Q: The target is holo-[acyl-carrier-protein] synthase from Leptospira interrogans serogroup Icterohaemorrhagiae serovar copenhageni.

Target sequence: MKISVGNDIVENSRIRDLLEKHGDRFLKRVFSESEREYCSNRKDPIPHLSGRFCVKEAFIKAIEPGDHVILDMREIELFGKEFGKKELVLHGKSKELFLTKGYSGCSVSISHAENYSTAVVVLYKE

Starting minibinder: GKAELKASLRNMKREYKRFKKQNKRHRKILKKHRKKNGEKGAKDADKIERAMDASLEELRAMAEALERRVNQ

Backbone model:
């Protein structure tokens, strides 16, 4: 078994600033419809949006798409209920790259506090 | 085979080192946050660092277990 690890940390205020400046345009560019719906139902959406942003960045670091390859962050989706295991769901080119590189699975860990969020993505292949 | 296990161990050790180095950079960010924000900042940074440490320990444990298999 071989692995690739990516992680990221984001200050939640950065996400708040982007949302205040660009509104729905920012949300629709970065987050899937499912992610936007989940986060909008939270008392404070910002830490949840920030955590999902970290997941996308962590995946990109782990998959190492190569020079000049830009992945659509909406394809790198965190799915799951508020209380329970969350899963990384891949679509489009992100899914194709994952499979082409021979990966068979992934794990995701996400945490957020008042001012920071972090995520770790581990990709593995047999 | 044993060659495959050794290749897996080299990969695991490399990824652990890379992740540990990245966590050092993230800790510097959190250190500045603690200085700026007092007790609330410390609680905030502690939560994030605990998550980072747990992930780092999981990788360390995986590498250690794989090393034992290689040495059998």
């Amino acid at each position: 078994m071989k692995i690739s690890v990516g992680n990221d940390i984001v200050e939640n205020s950065r996400i708040r600033d982007l949302l205040e400046k660009h509104g729905d345009r920012f949300l629709k560019r970065v987050f899937s419809e499912s992610e936007r719906e989940y986060c909008s139902n939270r008392k404070d959406p910002i830490p949840h949006l920030s955590g999902r942003f970290c997941v996308k960045e962590a995946f990109i670091k782990a998959i190492e798409p190569g020079d000049h390859v830009i992945l659509d962050m909406r394809e790198i989706e965190l799915f799951g209920k508020e209380f329970g295991k969350k899963e990384l769901v891949l679509h489009g080119k992100s899914k194709e790259l994952f499979l082409t590189k021979g990966y068979s699975g992934c794990s995701v860990s996400i945490s957020h506090a008042e001012n920071y969020s972090t995520a770790v993505v581990v990709l593995y292949k047999e | 085979g044993k060659a495959e296990l050794k290749a897996s161990l080299r990969n695991m050790k490399r990824e652990y080192k890379r992740f540990k180095k990245q966590n050092k950079r993230h800790r510097k960010i959190l250190k500045k946050h603690r200085k700026k924000n007092g007790e609330k900042g410390a609680k905030d940074a502690d939560k994030i660092e605990r998550a980072m440490d747990a992930s780092l320990e999981e990788l360390r444990a995986m590498a250690e277990a794989l090393e034992r298999r290689v040495n059998q």

A: All structures and binding outcomes here are computed predictions, unconfirmed by measurement.

Q: Is it true, as my colleague thinks, that the binder's Asn23Glu/Ile29Val variant binds more poorly than the starting template?

A: Yes, it is predicted to. On the binder's first helix, Asn23 hydrogen-bonds to target Asn7, whereas Glu23 finds no steady partner, and binder Gln22 and His26 bond there instead. Val29 still rests against target Tyr116. Neither change can be blamed alone.

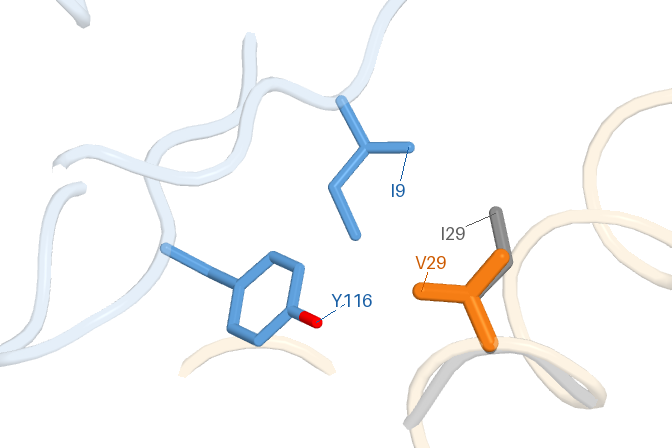
Ile29Val near target Ile9 and Tyr116, with the old side chain gray, the new one orange and target residues blue. In every panel, a dashed line is a polar contact in that particular model; the discussion ignores those that don't recur across predictions.

Q: I'm tempted to drop Asp44Glu/Ser55Ala. Would I miss a better binder?

A: No, predicted binding declines sharply. On the binder's second helix, Asp44 hydrogen-bonds to the target loop at Glu114 and Asn115, while Ser55 only grazes target Ser109 and Val120. The variant cannot be placed reliably, so its contacts are unknown.

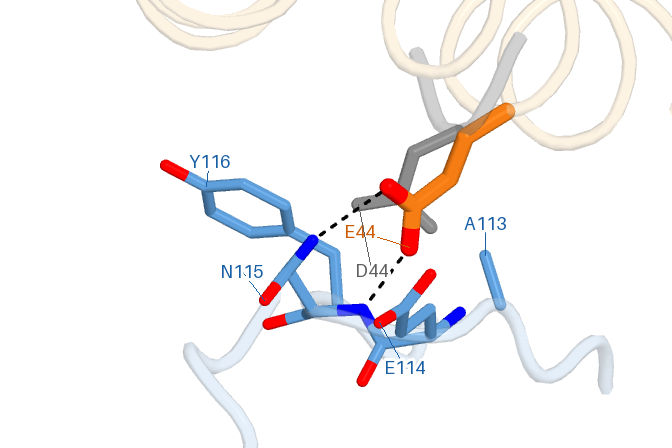
Asp44Glu beside target Ala113, Glu114, Asn115 and Tyr116.

Q: Might Ile29Trp/Asp44Trp be expected to bind more poorly?

A: Yes, much poorer binding is expected, with no dependable bound arrangement. Large rings replace the isoleucine against target Tyr116 and the aspartate holding the loop. Crowding or lost hydrogen bonds could be responsible.

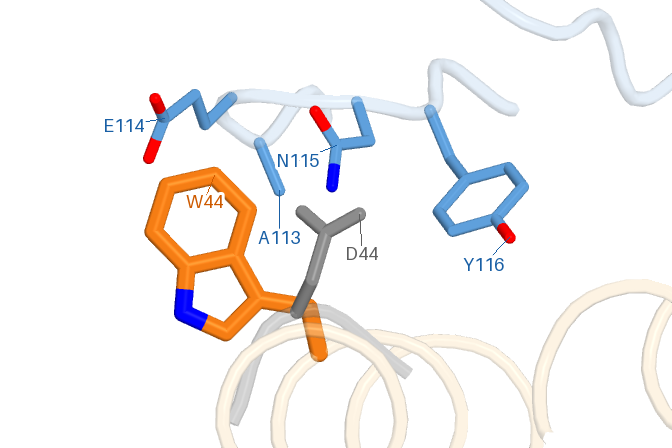
Asp44Trp with target residues Ala113 through Tyr116.

Q: Should Ser8Ala/Glu15Asp be considered a gain-of-binding variant?

A: No, it loses heavily in the prediction. In the template's first helix, Ser8 and Glu15 hydrogen-bond to the backbone of target Met1 and Val5, respectively. Alanine lacks the hydroxyl and aspartate has less reach, which may matter, but the variant's placement is too uncertain to tell.

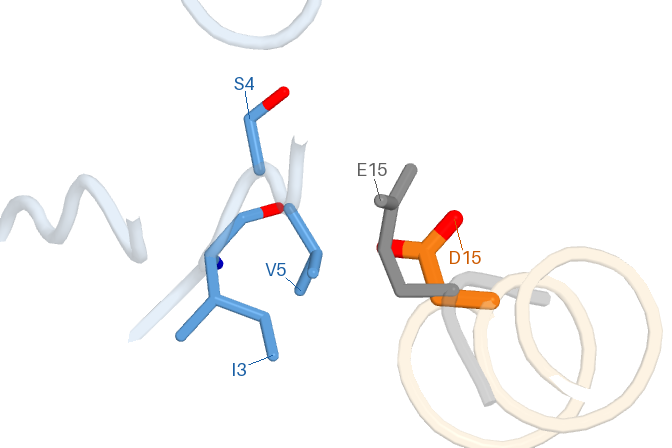
Glu15Asp, overlaid on the template's pose, near target Ile3, Ser4 and Val5.

Q: If Phe19Glu/Met62Gln were the only difference from the template, would binding remain the same?

A: No, computed binding falls steeply. Binder Phe19 lies against target strand residues Val5, Asn7 and Val120. Glu19 bonds to that asparagine but leaves Val120, and a charge beside valine is probably costly. Binder position 62 also loses its faint touch on target Met1, so the cause is not isolated.

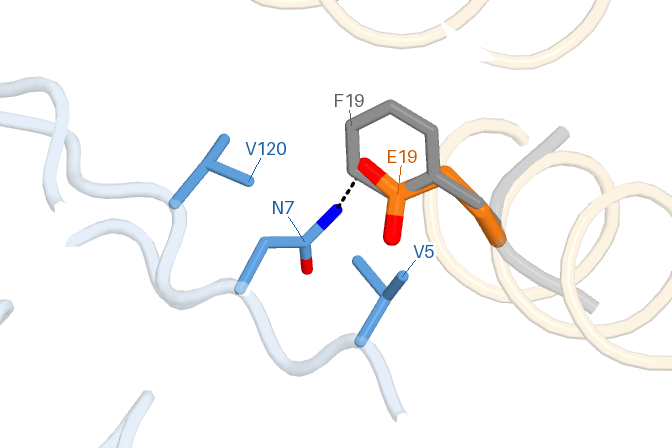
Phe19Glu facing target Val5, Asn7 and Val120.

Q: Does Phe19Leu bring about stronger binding?

A: Yes, stronger binding is predicted, and this becomes the template. Leucine keeps contact with target Val5 and Asn7 while giving up Val120. Binder Ser55 now meets that valine, and binder Leu59 meets target Ile3. A somewhat smaller hydrophobic side chain may let the second helix settle against the strands.

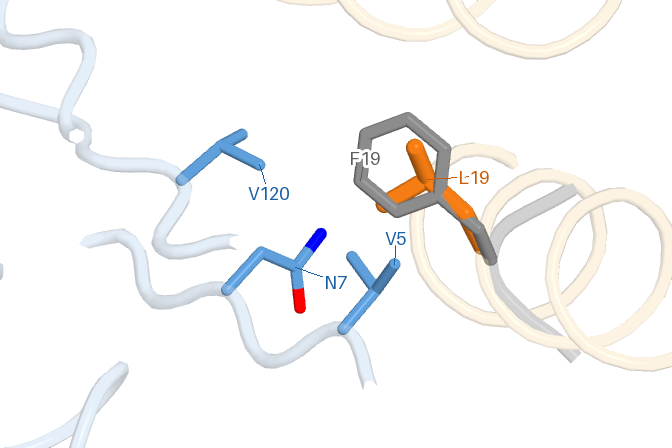
Phe19Leu facing target Val5, Asn7 and Val120.

Q: My colleague thinks Asp44Glu alone binds more poorly than this template. Is that so?

A: Yes, far more poorly in the model. Glu44 keeps the loop hydrogen bonds and adds one to the backbone of target Tyr116. However, binder Lys47 and Ile48 lose packing against target Ala113, and Lys47 against target His112 too. The extra length may displace neighbours in this template.

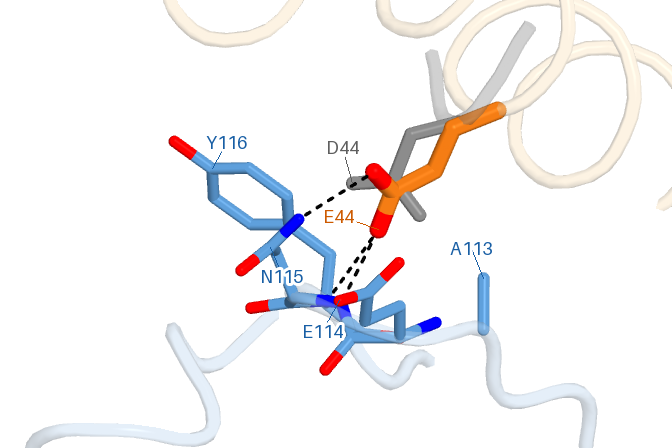
Asp44Glu alongside target Ala113 through Tyr116.

Q: Would dropping Lys47Arg mean missing a better binder?

A: No, modelled binding declines. On the second helix, either side chain bonds to the backbone of target His112 and touches Ala113, but arginine loses the packing against that histidine. The charge is unchanged, so its broader tip may simply fit less well.

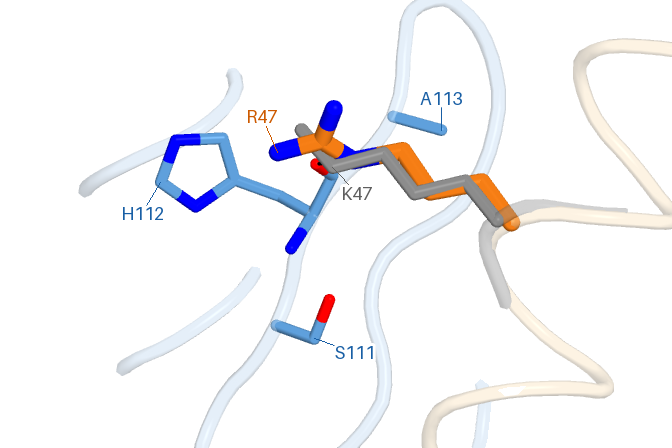
Lys47Arg near target Ser111, His112 and Ala113.

Q: Might Asp44Ser weaken binding?

A: Yes, a large loss is expected. Serine retains a hydrogen bond to the backbone of target Asn115, but loses those to its side chain and to the Glu114 backbone. A short hydroxyl apparently cannot engage this loop as a carboxylate does.

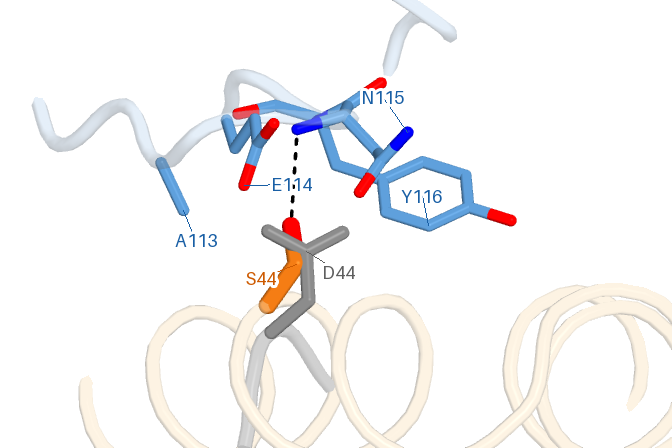
Asp44Ser beside target Ala113, Glu114, Asn115 and Tyr116.

Q: Should Asn11Asp count as a gain?

A: No, it is a large predicted loss, and no reliable complex emerges. Asn11, on the binder's first helix, leans on target Lys2 and bonds to the Ile3 backbone. Aspartate has a similar shape but cannot donate a side-chain hydrogen bond, which suggests the amide matters more than a charge opposite to that lysine.

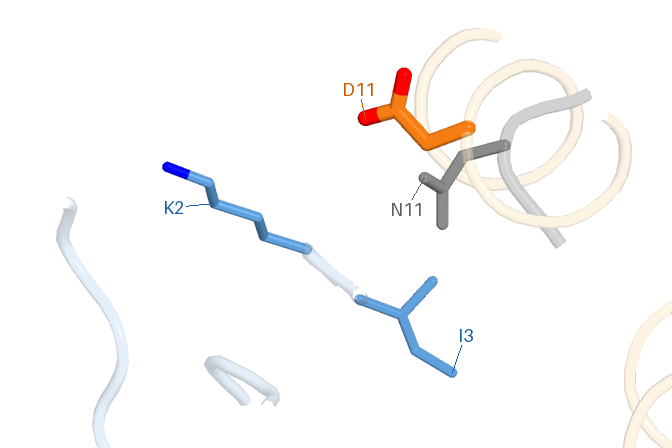
Asn11Asp next to target Lys2 and Ile3.

Q: With Ile48Met as the only difference, would binding stay the same?

A: No, it is predicted to decrease. Ile48, on the binder's second helix, nestles among target His112, Ala113, Tyr116, Ser117 and Thr118. Methionine reaches target Ile9 and Ser111 but leaves Ala113, and binder Lys47 loses packing against target His112. A compact, branched shape may suit this spot better than a flexible one.

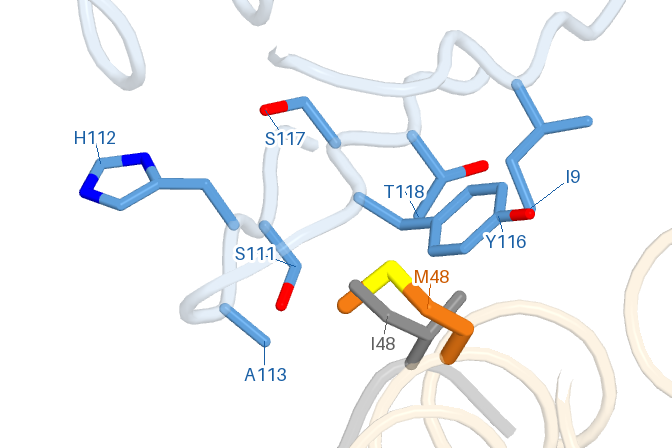
Ile48Met among target Ile9, His112, Ala113, Tyr116 and Thr118.

Q: Does Glu15Gln/Arg18Lys strengthen binding?

A: Yes, computed binding improves, and both changes enter the template. Gln15 keeps glutamate's contacts with target Ile3, Ser4 and Val5. A helical turn away, Lys18 keeps arginine's bond to the target Val5 backbone, adding bonds to target Ser4 and the Lys61 backbone, plus a salt bridge with Glu64. The new contacts centre on lysine, but this round cannot separate the changes.

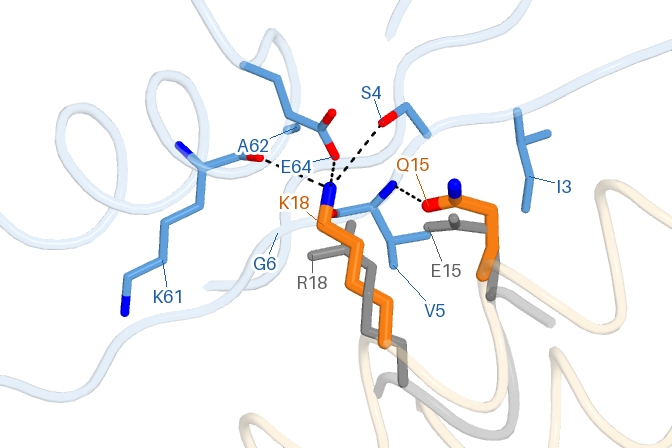
Glu15Gln/Arg18Lys with target Ile3, Ser4, Val5, Lys61 and Glu64.

Q: Is my colleague justified in expecting poorer binding from Leu19Val/His26Phe?

A: Yes, the prediction agrees. The shorter Val19 holds target Val5 but no longer reaches Asn7. Further along the first helix, Phe26 keeps histidine's contacts with target Asp8 and Ile9 and adds Asn7. Binder Lys18 and Gln22 lose hydrogen bonds, so the pair may shift the helix unfavorably.

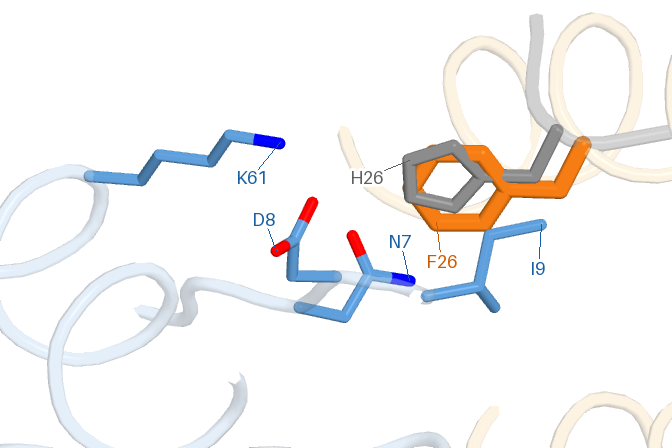
His26Phe near target Asn7, Asp8, Ile9 and Lys61.

Q: I'm tempted to skip Gln22Gly/Met52Gln. Would I miss an improvement?

A: Yes, it is predicted to bind better and becomes the template. Gly22 gives up a bond to the target Asn7 backbone. On the binder's second helix, Met52 only skims the target, whereas Gln52 hydrogen-bonds to target Thr118. Binder Leu19 also reaches target Val120. These gains may outweigh glycine's usual cost to a helix, though the credit belongs to the pair.

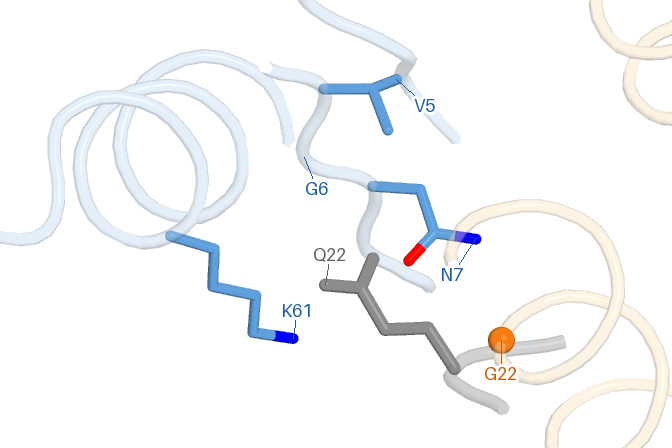
Gln22Gly near target Val5, Gly6, Asn7 and Lys61.

Q: Might Met12His bind more poorly?

A: No, expected binding is similar, and the template keeps methionine. Both side chains rest on target Ile3 from the first helix, suggesting that this contact tolerates some variety.

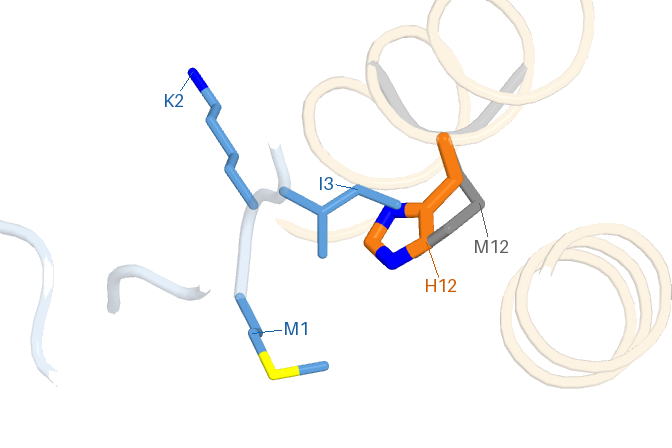
Met12His beside target Met1, Lys2 and Ile3.

Q: Should Leu30Ala be considered a gain?

A: No, predicted binding drops a long way. Leu30, on the binder's first helix, covers target Ile9 and Tyr116, while alanine merely brushes the tyrosine. Binder Leu19 and Ile48 lose packing too, so this hydrophobic bulk probably helps seat both helices.

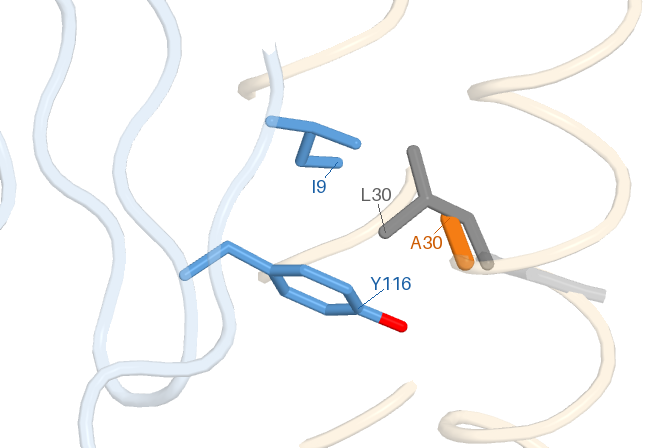
Leu30Ala facing target Ile9 and Tyr116.

Q: If Asp44Glu were the only difference from the present template, would binding remain the same?

A: Yes, roughly, in the prediction, and Asp44 stays. Glu44 keeps the loop bonds but sits near the like charge of target Glu114, and binder Lys47 and Ile48 again lose packing. A new salt bridge from binder Lys40 to target Glu114 may compensate, although the contacts do not fully explain the contrast with the earlier round.

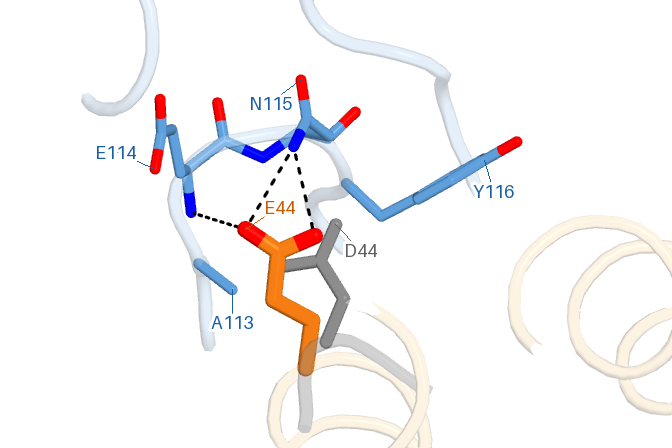
Asp44Glu with target Ala113, Glu114, Asn115 and Tyr116.

Q: Does His33Arg/Lys47Asp bring about stronger binding?

A: No, modelled binding weakens greatly. On the binder's first helix, Arg33 stays against target Tyr116 and trades contact with Asn115 for a salt bridge to target Glu11. Binder Asp47 loses lysine's hydrogen bond and packing at target His112. That loss may outweigh the bridge, but either change could contribute.

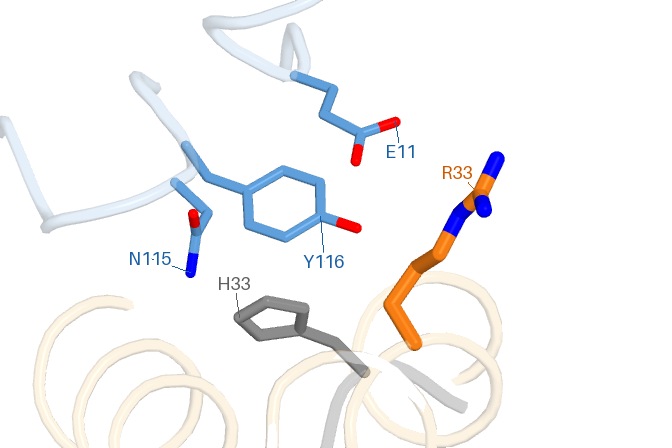
His33Arg near target Glu11, Asn115 and Tyr116.

Q: Which design is best overall?

A: The one carrying Glu15Gln/Arg18Lys/Phe19Leu/Gln22Gly/Met52Gln. It is predicted to bind far better than the start, with a confidently modelled interface.

Its sequence: GKAELKASLRNMKRQYKKLKKGNKRHRKILKKHRKKNGEKGAKDADKIERAQDASLEELRAMAEALERRVNQ

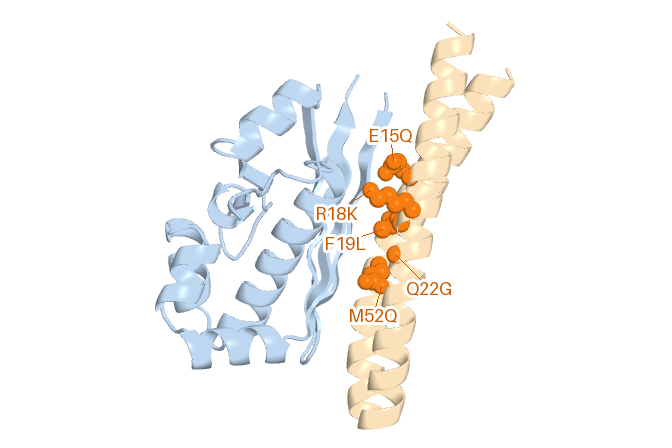
The final complex, with the target pale blue, the binder pale orange and side chains that differ from the start as orange spheres.

Q: What does this target want from a binder?

A: The predictions favor two helices combining hydrophobic packing with hydrogen bonds to the target's backbone. The packing comes from binder Leu19 against target Val5 and Val120, binder Leu30 against target Ile9 and Tyr116, and the binder's branched Ile48 beside target His112 and Ala113.

Along the target's first strand, they favor an amide at binder position 11 and the Gln15/Lys18 pair, whose lysine also reaches target Glu64. Around the target loop, they favor binder Lys47 and a carboxylate at 44, with aspartate more dependable than glutamate. The binder's Gly22/Gln52 pair adds a bond to target Thr118.

They argue against shrinking binder Leu30 to alanine or Asp44 to serine and, from paired changes only, against acids at 19 or 47. Even conservative changes need care, since Asn11Asp, Lys47Arg and Ile48Met each lower predicted binding.